Engineer: The target is a DUF6876 domain-containing protein from Acidisoma, possibly a single domain of it.

Target sequence: MQTEEAKDKRTELPTGLAMHTGTETWFRHWVGSMLFTEGVHFLAEQANAFWLIDNVAWGRMNGRVSREAFVAWKLRVNADKSAELIADDGNGVELLRQHVPWTDFPLEEITLYLTDNVLLLPSEY

Starting minibinder sequence: QNFLIYVSAYDKNGGYVLKELAKSLDKIKDRLEVVAEEYKGKESSYFIGVMNPDKDVMKNTLIKDPTYEEIIKIIKEYMKELQ

In silico complex, binder last:
């Protein structure tokens, strides 16, 4: 059964994410100086999910992923609280799949876009 | 072999743990990059990644409330697997 805090994030987070339609400042990740937007930072703070930003920054060093100008990163949380993080090229071609053994991420799924070394929300694209 | 080892600690005691990890891995001739992150949750977690860049292979995990020994064990297992 989800905690009361997790239930609150499940209902409130989508609305907060949708309000991010652009960014004025960028945050820099130490892995290869990947940038991420205010919206991605908001996601990480609200969902306690800086590990997701790490996972993208780390995984994008894979040769198949690094060759693409645009990558969609999709997190899908399974019923058993494991998750899959999938990088695809935006045309349905899977580039990399990473297993997450356990997460309390509050949504069943989230998509992030990586382009020009900037990680952003679809609403900010 | 050259490995890239990244550990991000989402733990209020993460700085101490990461410092001790660096000492324990001192005798390994692989590259270690260690990062402490500000933690805002109630339970600790650690992102652990190991890459053999020469073979373009990597493995990573996210582990809740690990012991120091569990972290070391994971890193060594991943290095062995990715040789």
């Amino acid at each position: 059964m989800q905690t009361e805090e997790a239930k609150d994030k499940r209902t409130e987070l989508p609305t907060g994410l949708a309000m991010h339609t652009g960014t004025e400042t960028w945050f820099r990740h130490w892995v290869g100086s990947m940038l991420f937007t205010e919206g991605v930072h908001f996601l990480a703070e609200q969902a306690n999910a800086f590990w997701l930003i790490d996972n993208v920054a780390w995984g994008r060093m894979n040769g198949r992923v690094s060759r693409e100008a645009f990558v969609a990163w999709k997190l899908r949380v399974n019923a058993d609280k494991s998750a899959e993080l999938i990088a695809d090229d935006g045309n349905g071609v899977e580039l990399l799949r990473q297993h997450v053994p356990w997460t309390d991420f509050p949504l069943e799924e989230i998509t992030l876009y990586l382009t020009d070394n900037v990680l952003l929300l679809p609403s900010e694209y | 072999q050259n490995f890239l080892i990244y550990v991000s600690a989402y733990d209020k005691n993460g700085g101490y743990v990461l410092k001790e990890l660096a000492k324990s891995l001192d005798k390994i001739k692989d590259r270690l990059e260690v990062v402490a992150e500000e933690y805002k949750g109630k339970e600790s977690s650690y992102f652990i990644g190991v890459m053999n860049p020469d073979k373009d292979v990597m493995k990573n995990t996210l582990i809740k409330d690990p012991t120091y020994e569990e972290i070391i064990k994971i890193i060594k297992e991943y290095m062995k697997e990715l040789q």

Analyst: The structures are computed, and every effect on binding is an estimate from them, untested by experiment.

Engineer: Is binding to the target enhanced by the L4Y/E37A/F47V variant?

Analyst: Yes, greatly enhanced in the prediction, so it becomes the baseline. On the binder's first strand, L4 only grazes target W58, whereas the larger Y4 rests against it. E37A removes a negative charge from the binder's helix near target D54, plausibly relieving repulsion. On the third strand, V47 meets target W51, where F47 lay against N55 and W58. Binder Y16 also gains contact with target F50 and a hydrogen bond to D54. With three mutations together, none can take the credit yet.

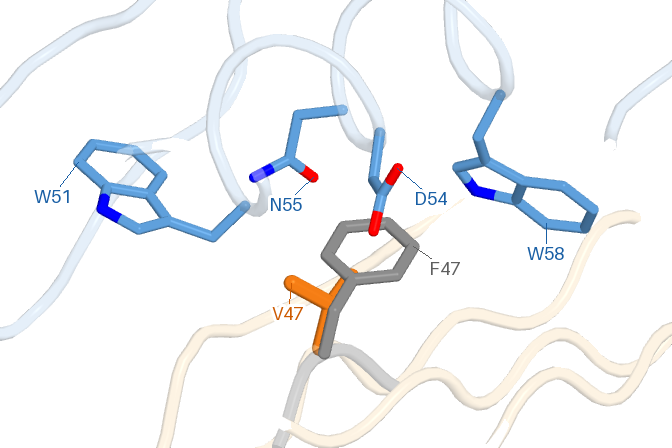
F47V near target W51, D54, N55 and W58, with the old side chain gray, the new one orange and target residues blue. These views use one predicted model apiece and draw its polar contacts as dashes; some don't hold up in repeat predictions, and the text doesn't count them.

Engineer: Tell me plainly whether Y4L helps or harms predicted binding.

Analyst: It harms it badly. Restoring leucine gives up the tyrosine's contact with target W58 and leaves no reliable bound arrangement. Y4 therefore matters in this baseline, perhaps because its ring reaches target surface that leucine cannot. We keep Y4.

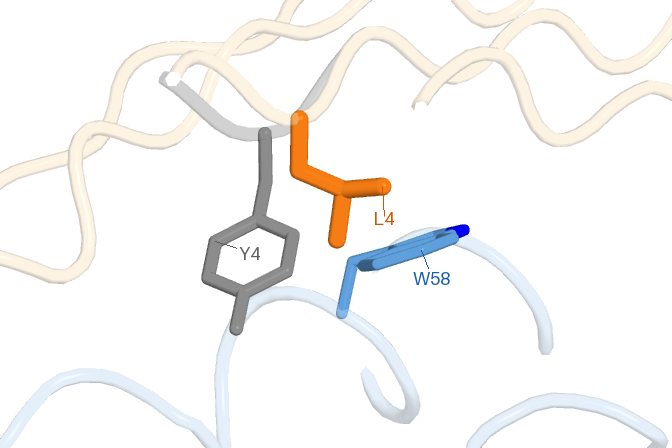
Y4L beside target W58.

Engineer: Would the K19V/V50F/D56Q variant hurt the binder's grip on the target?

Analyst: Yes, it is predicted to weaken binding sharply. In the baseline, K19 on the second strand lies against target W30, V50 skims W58, and D56 on the fourth strand hydrogen-bonds to the backbone of target G63. The variant cannot be placed with confidence, so any of the three could be responsible.

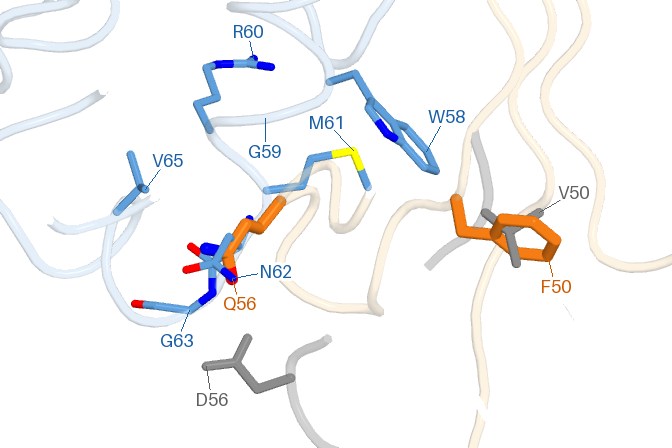
D56Q and V50F, overlaid on the baseline's pose, near target W58, M61, N62 and G63.

Engineer: Is binding enhanced by G14N/N60Q/T61V?

Analyst: No, the prediction is much diminished, with no dependable docking. Binder G14, in a loop, and T61, on the fourth strand, hardly engage the target. N60, though, hydrogen-bonds to target N55 and Q98 and touches W58. Glutamine keeps the amide but adds a carbon, which might spoil that geometry, though the other mutations could also be at fault.

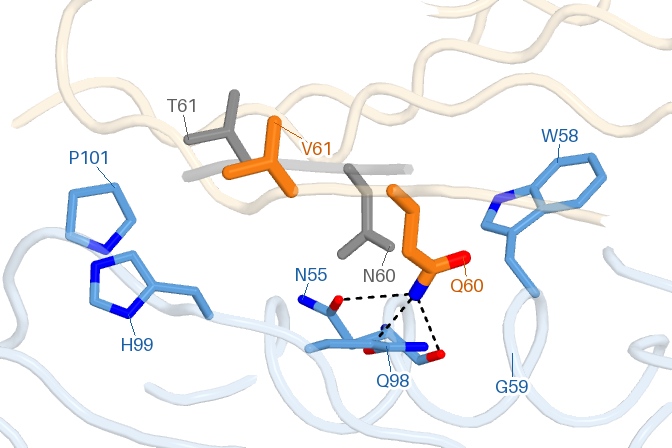
N60Q and T61V near target N55, W58, Q98 and P101.

Engineer: Does Y6E/L21I/G49Y help or harm?

Analyst: It harms predicted binding severely, and the binder's placement becomes uncertain. Y6 on the first strand covers target W30, V31 and W58, while L21 also leans on W58 and G49 sits just by it. Glutamate brings charge to a hydrophobic patch, and tyrosine adds bulk where there was no side chain. Either could be costly, and L21I is not cleared.

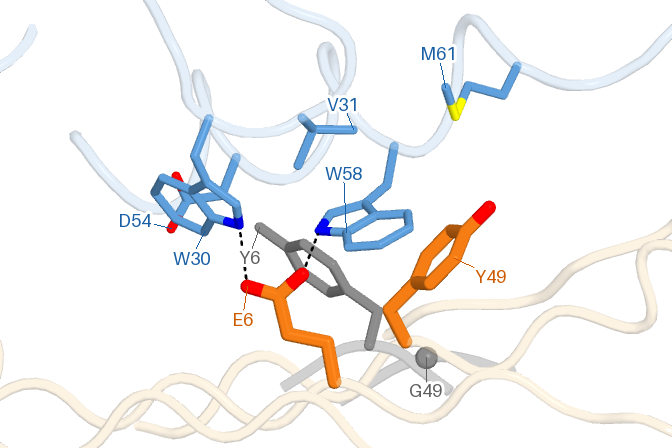
Y6E and G49Y near target W30, V31, D54 and W58.

Engineer: Would Y10K hurt the grip?

Analyst: Yes, modelled binding weakens greatly, and no convincing complex emerges. Y10 on the first strand does two jobs, nestling against target F50 and W51 and hydrogen-bonding to D54. Lysine might seem a good partner for that aspartate, but its charge apparently cannot make up for the ring and hydroxyl.

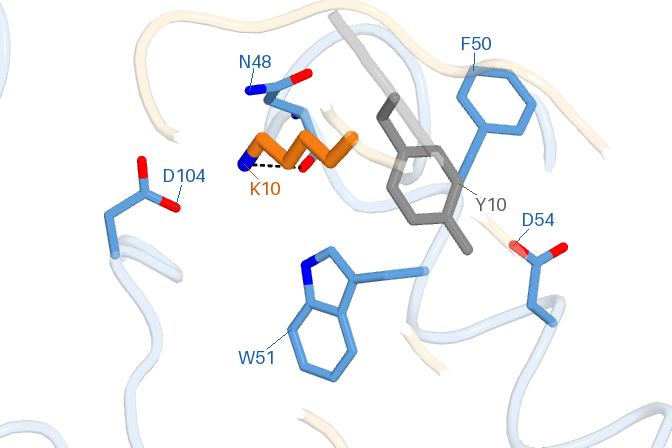
Y10K near target F50, W51 and D54.

Engineer: Is binding enhanced by K19I?

Analyst: No, it is predicted to be strongly diminished. Isoleucine still touches target W30, as the lysine does, but binder Y6 loses W30 and Y16 loses target F50. Lysine's long chain and positive charge may suit the tryptophan ring better than a branched hydrophobe, though the contacts don't fully explain so large a drop.

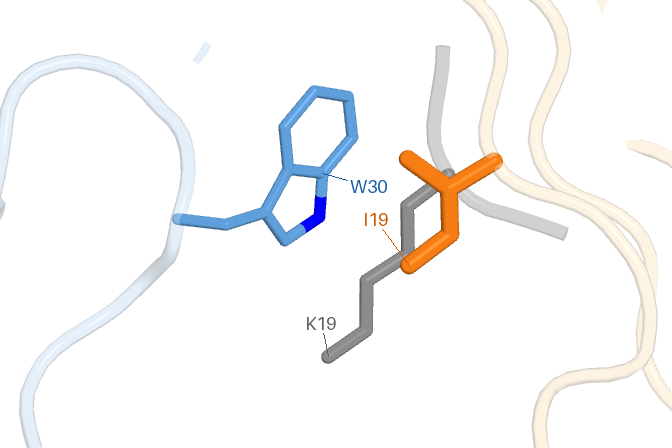
K19I beside target W30.

Engineer: Tell me plainly whether Y6N/L21V/K64N helps or harms.

Analyst: It harms, by a wide predicted margin. Binder N6 retains only target W58 of the three residues Y6 covers, and V21 meets W30 instead of W58. Position 64 stays marginal near target W102. Binder Y4 also loses W58, and M58 loses target L96. Smaller side chains probably cover the tryptophans less well, but no single mutation is isolated.

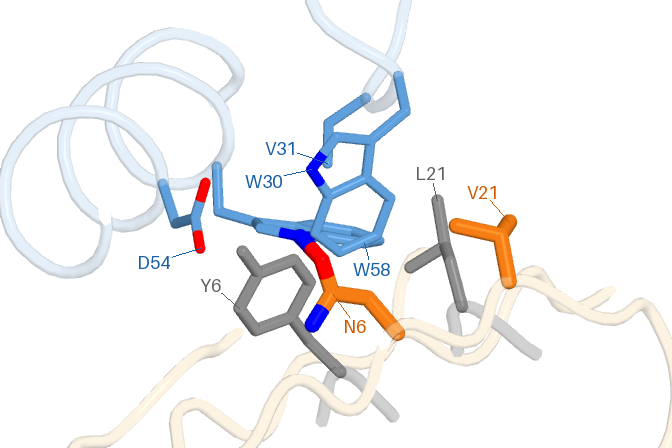
Y6N and L21V near target W30, V31, D54 and W58.

Engineer: Would V47P/D56E/N60Y hurt the grip?

Analyst: Yes, binding is expected to weaken drastically, with no trustworthy fit. Proline replaces the valine touching target W51 and removes a backbone NH, which often disrupts a strand. Glutamate lengthens the side chain bonded to target G63, and tyrosine replaces the small amide bonded to N55 and Q98. Each is a plausible cause.

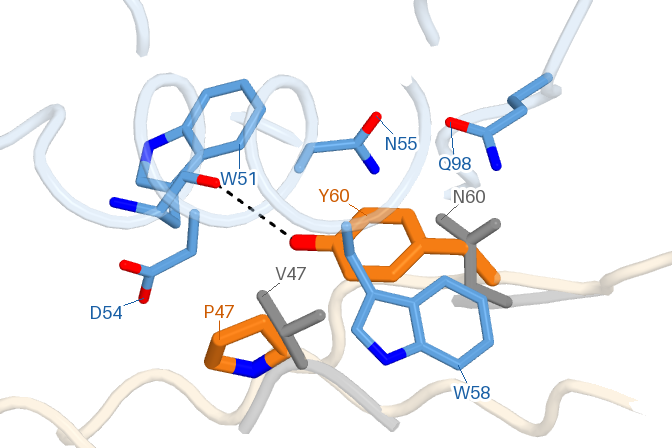
N60Y and V47P near target W51, N55, W58 and Q98.

Engineer: Is binding enhanced by N13L?

Analyst: No, it is much diminished in the prediction, which no longer settles on a bound position. N13 sits in a binder loop and only brushes target N48, so the contacts don't explain this. Asparagine can adopt turn conformations that leucine tolerates poorly, so the loop's shape may be the issue.

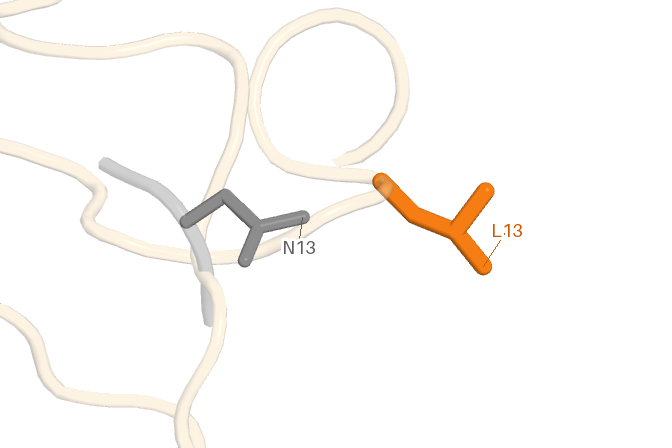
N13L overlaid on the baseline's pose, with no target residue close enough to be drawn.

Engineer: Does Y6L/K19V/M51K help or harm?

Analyst: It harms predicted binding heavily, leaving the docking unresolved. Binder Y6 and K19 both touch target W30, and both become smaller. M51 on the third strand lies against target W58 and M61, a nonpolar spot where lysine's charge may be unwelcome. The three effects can't be separated.

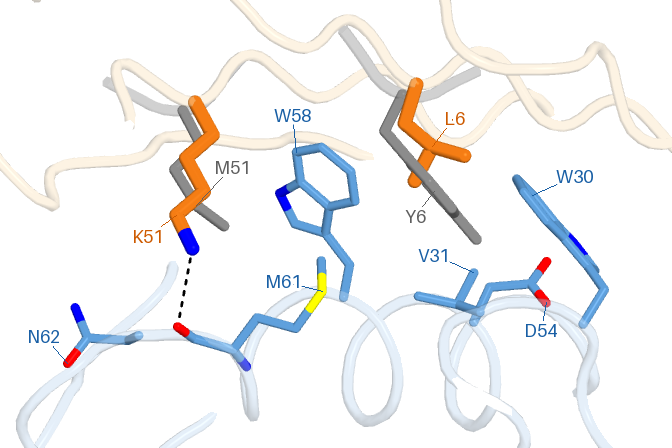
Y6L and M51K near target W30, V31, W58 and M61.

Engineer: Would T61A hurt the grip?

Analyst: No, predicted binding should hold steady. Binder T61 scarcely reaches target P101, while alanine sits against it. Neighboring L62 gains target W102 and T103, and Y16 gains a hydrogen bond to W30, but Y4 loses W58 and Y6 loses W30 and V31. The gains and losses may cancel. Without an advantage, the baseline keeps T61.

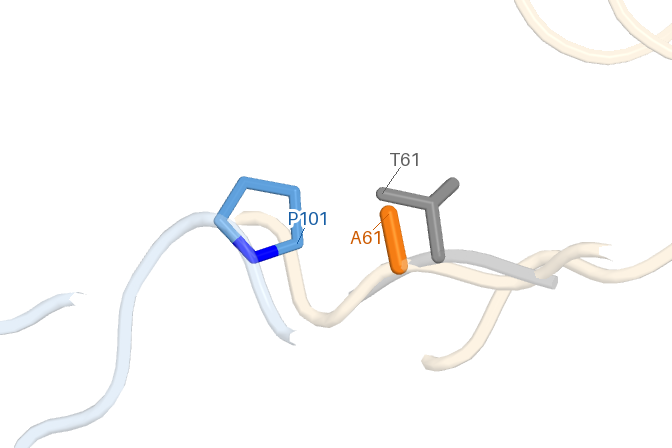
T61A beside target P101.

Engineer: Is binding enhanced by D56G?

Analyst: No, computed binding is greatly diminished, and the binder has no well-defined placement. Glycine removes the side chain that hydrogen-bonds to the backbone of target G63, and may also loosen the fourth strand. This time the mutation stands alone, so D56 itself appears important.

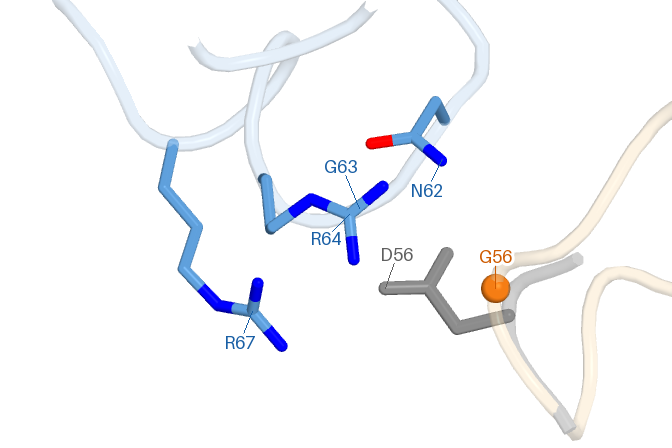
D56G overlaid on the baseline's pose, near target N62, G63, R64 and R67.

Engineer: Tell me plainly whether Y6L/Y16R/M51F helps or harms.

Analyst: It harms predicted binding a great deal. Binder L6 keeps target W30 and W58 but loses V31, and F51 keeps methionine's partners, W58 and M61. The clearest change is in the loop, where Y16 touches target W30 and F50 and hydrogen-bonds to D54, while R16 makes no lasting contact. Binder K19 and L21 also lose their tryptophan contacts, although E33 and V35 pick up W30. Losing Y16 is a reasonable suspect, but it is not isolated.

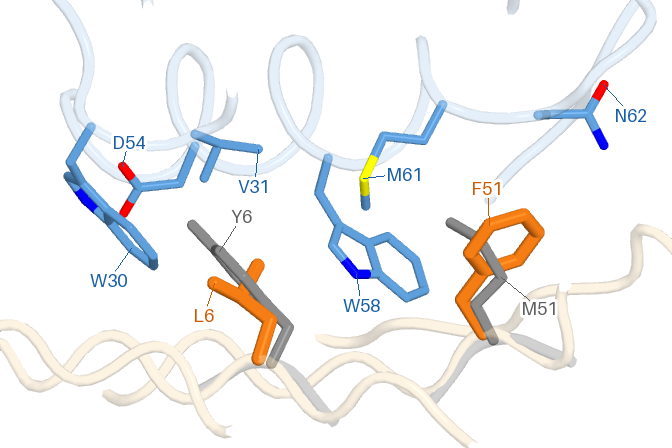
Y6L and M51F near target W30, V31, W58 and M61.

Engineer: Would G49S hurt the grip?

Analyst: Yes, it would weaken modelled binding sharply, leaving no credible bound geometry. G49 on the binder's third strand makes only glancing contact with target W58. Glycine may leave room for that ring, so that even serine crowds it. That fits the earlier variant containing G49Y, but remains an inference.

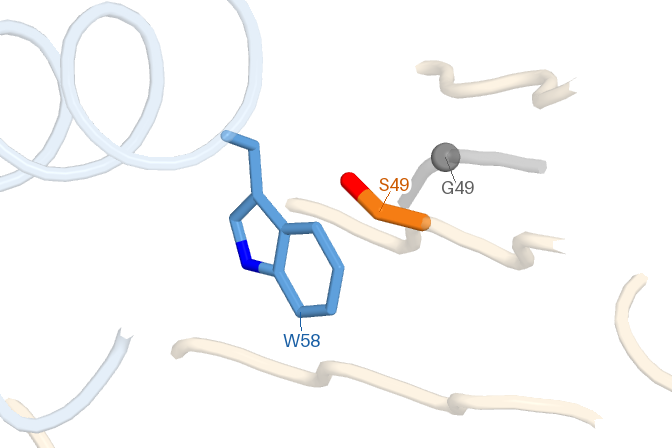
G49S beside target W58.

Engineer: Is binding enhanced by V47F?

Analyst: Yes, it is predicted to be enhanced, and it becomes the baseline. Phenylalanine trades valine's contact with target W51 for a broader one with D54, N55 and W58, probably fitting that helix better. Binder L21 shifts from W58 to W30, Y4 loses W58, and N60 hydrogen-bonds to W58 instead of N55, while D56 gains target N62. Since this restores the starting residue, the first variant seems to have advanced despite F47V.

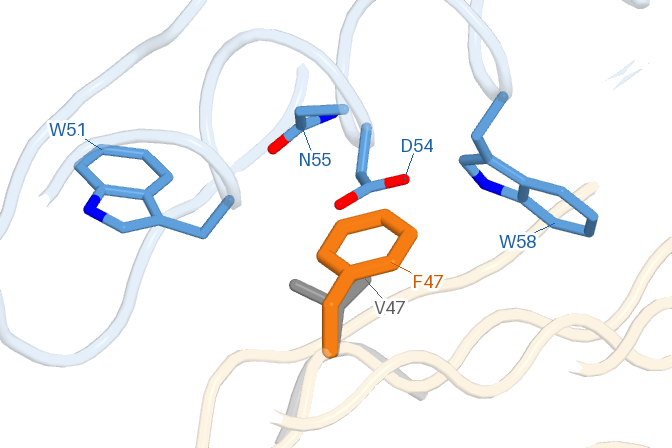
V47F near target W51, D54, N55 and W58.

Engineer: Which design comes out best overall?

Analyst: This last one, which is the starting design with L4Y/E37A. It is predicted to bind far better than the start, with a confidently modelled interface.

Final sequence: QNFYIYVSAYDKNGGYVLKELAKSLDKIKDRLEVVAAEYKGKESSYFIGVMNPDKDVMKNTLIKDPTYEEIIKIIKEYMKELQ

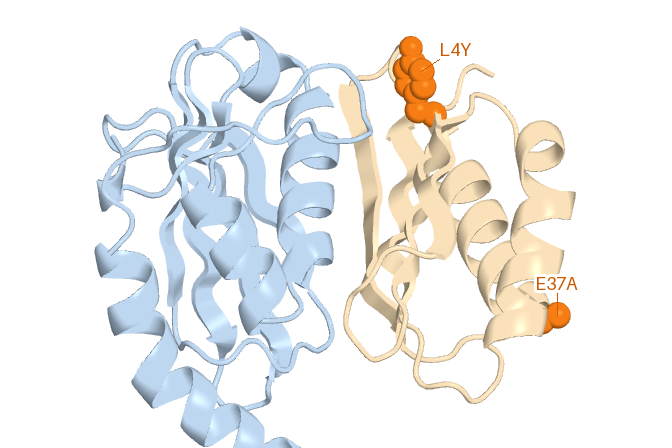
The final complex, with the target pale blue, the binder pale orange and the side chains that differ from the start as orange spheres.

Engineer: What does this target want from a binder?

Analyst: The predictions favor aromatic coverage of the target helix carrying F50, W51, D54 and W58, and of the loop residue W30. Binder Y6, Y10 and Y16 each combine ring contacts with a hydrogen bond to D54. Phenylalanine is preferred to valine at binder position 47, and tyrosine to leucine at position 4, where it ends up against target M61. Single mutations also support keeping K19 by target W30, D56 at the G63 backbone, G49 by W58, and N13 in its loop.

Binder M51, M58 and L62 add hydrophobic contacts, and N60 bonds to target W58 and Q98, though none is varied alone. The case for Y6, Y16 and an uncharged position 37 near target D54 likewise rests on combined mutations and contacts. Position 61 tolerates alanine.

The predictions argue against swapping interface tyrosines for charged or smaller residues, adding a side chain at position 49, or assuming that a residue with little target contact is free to change.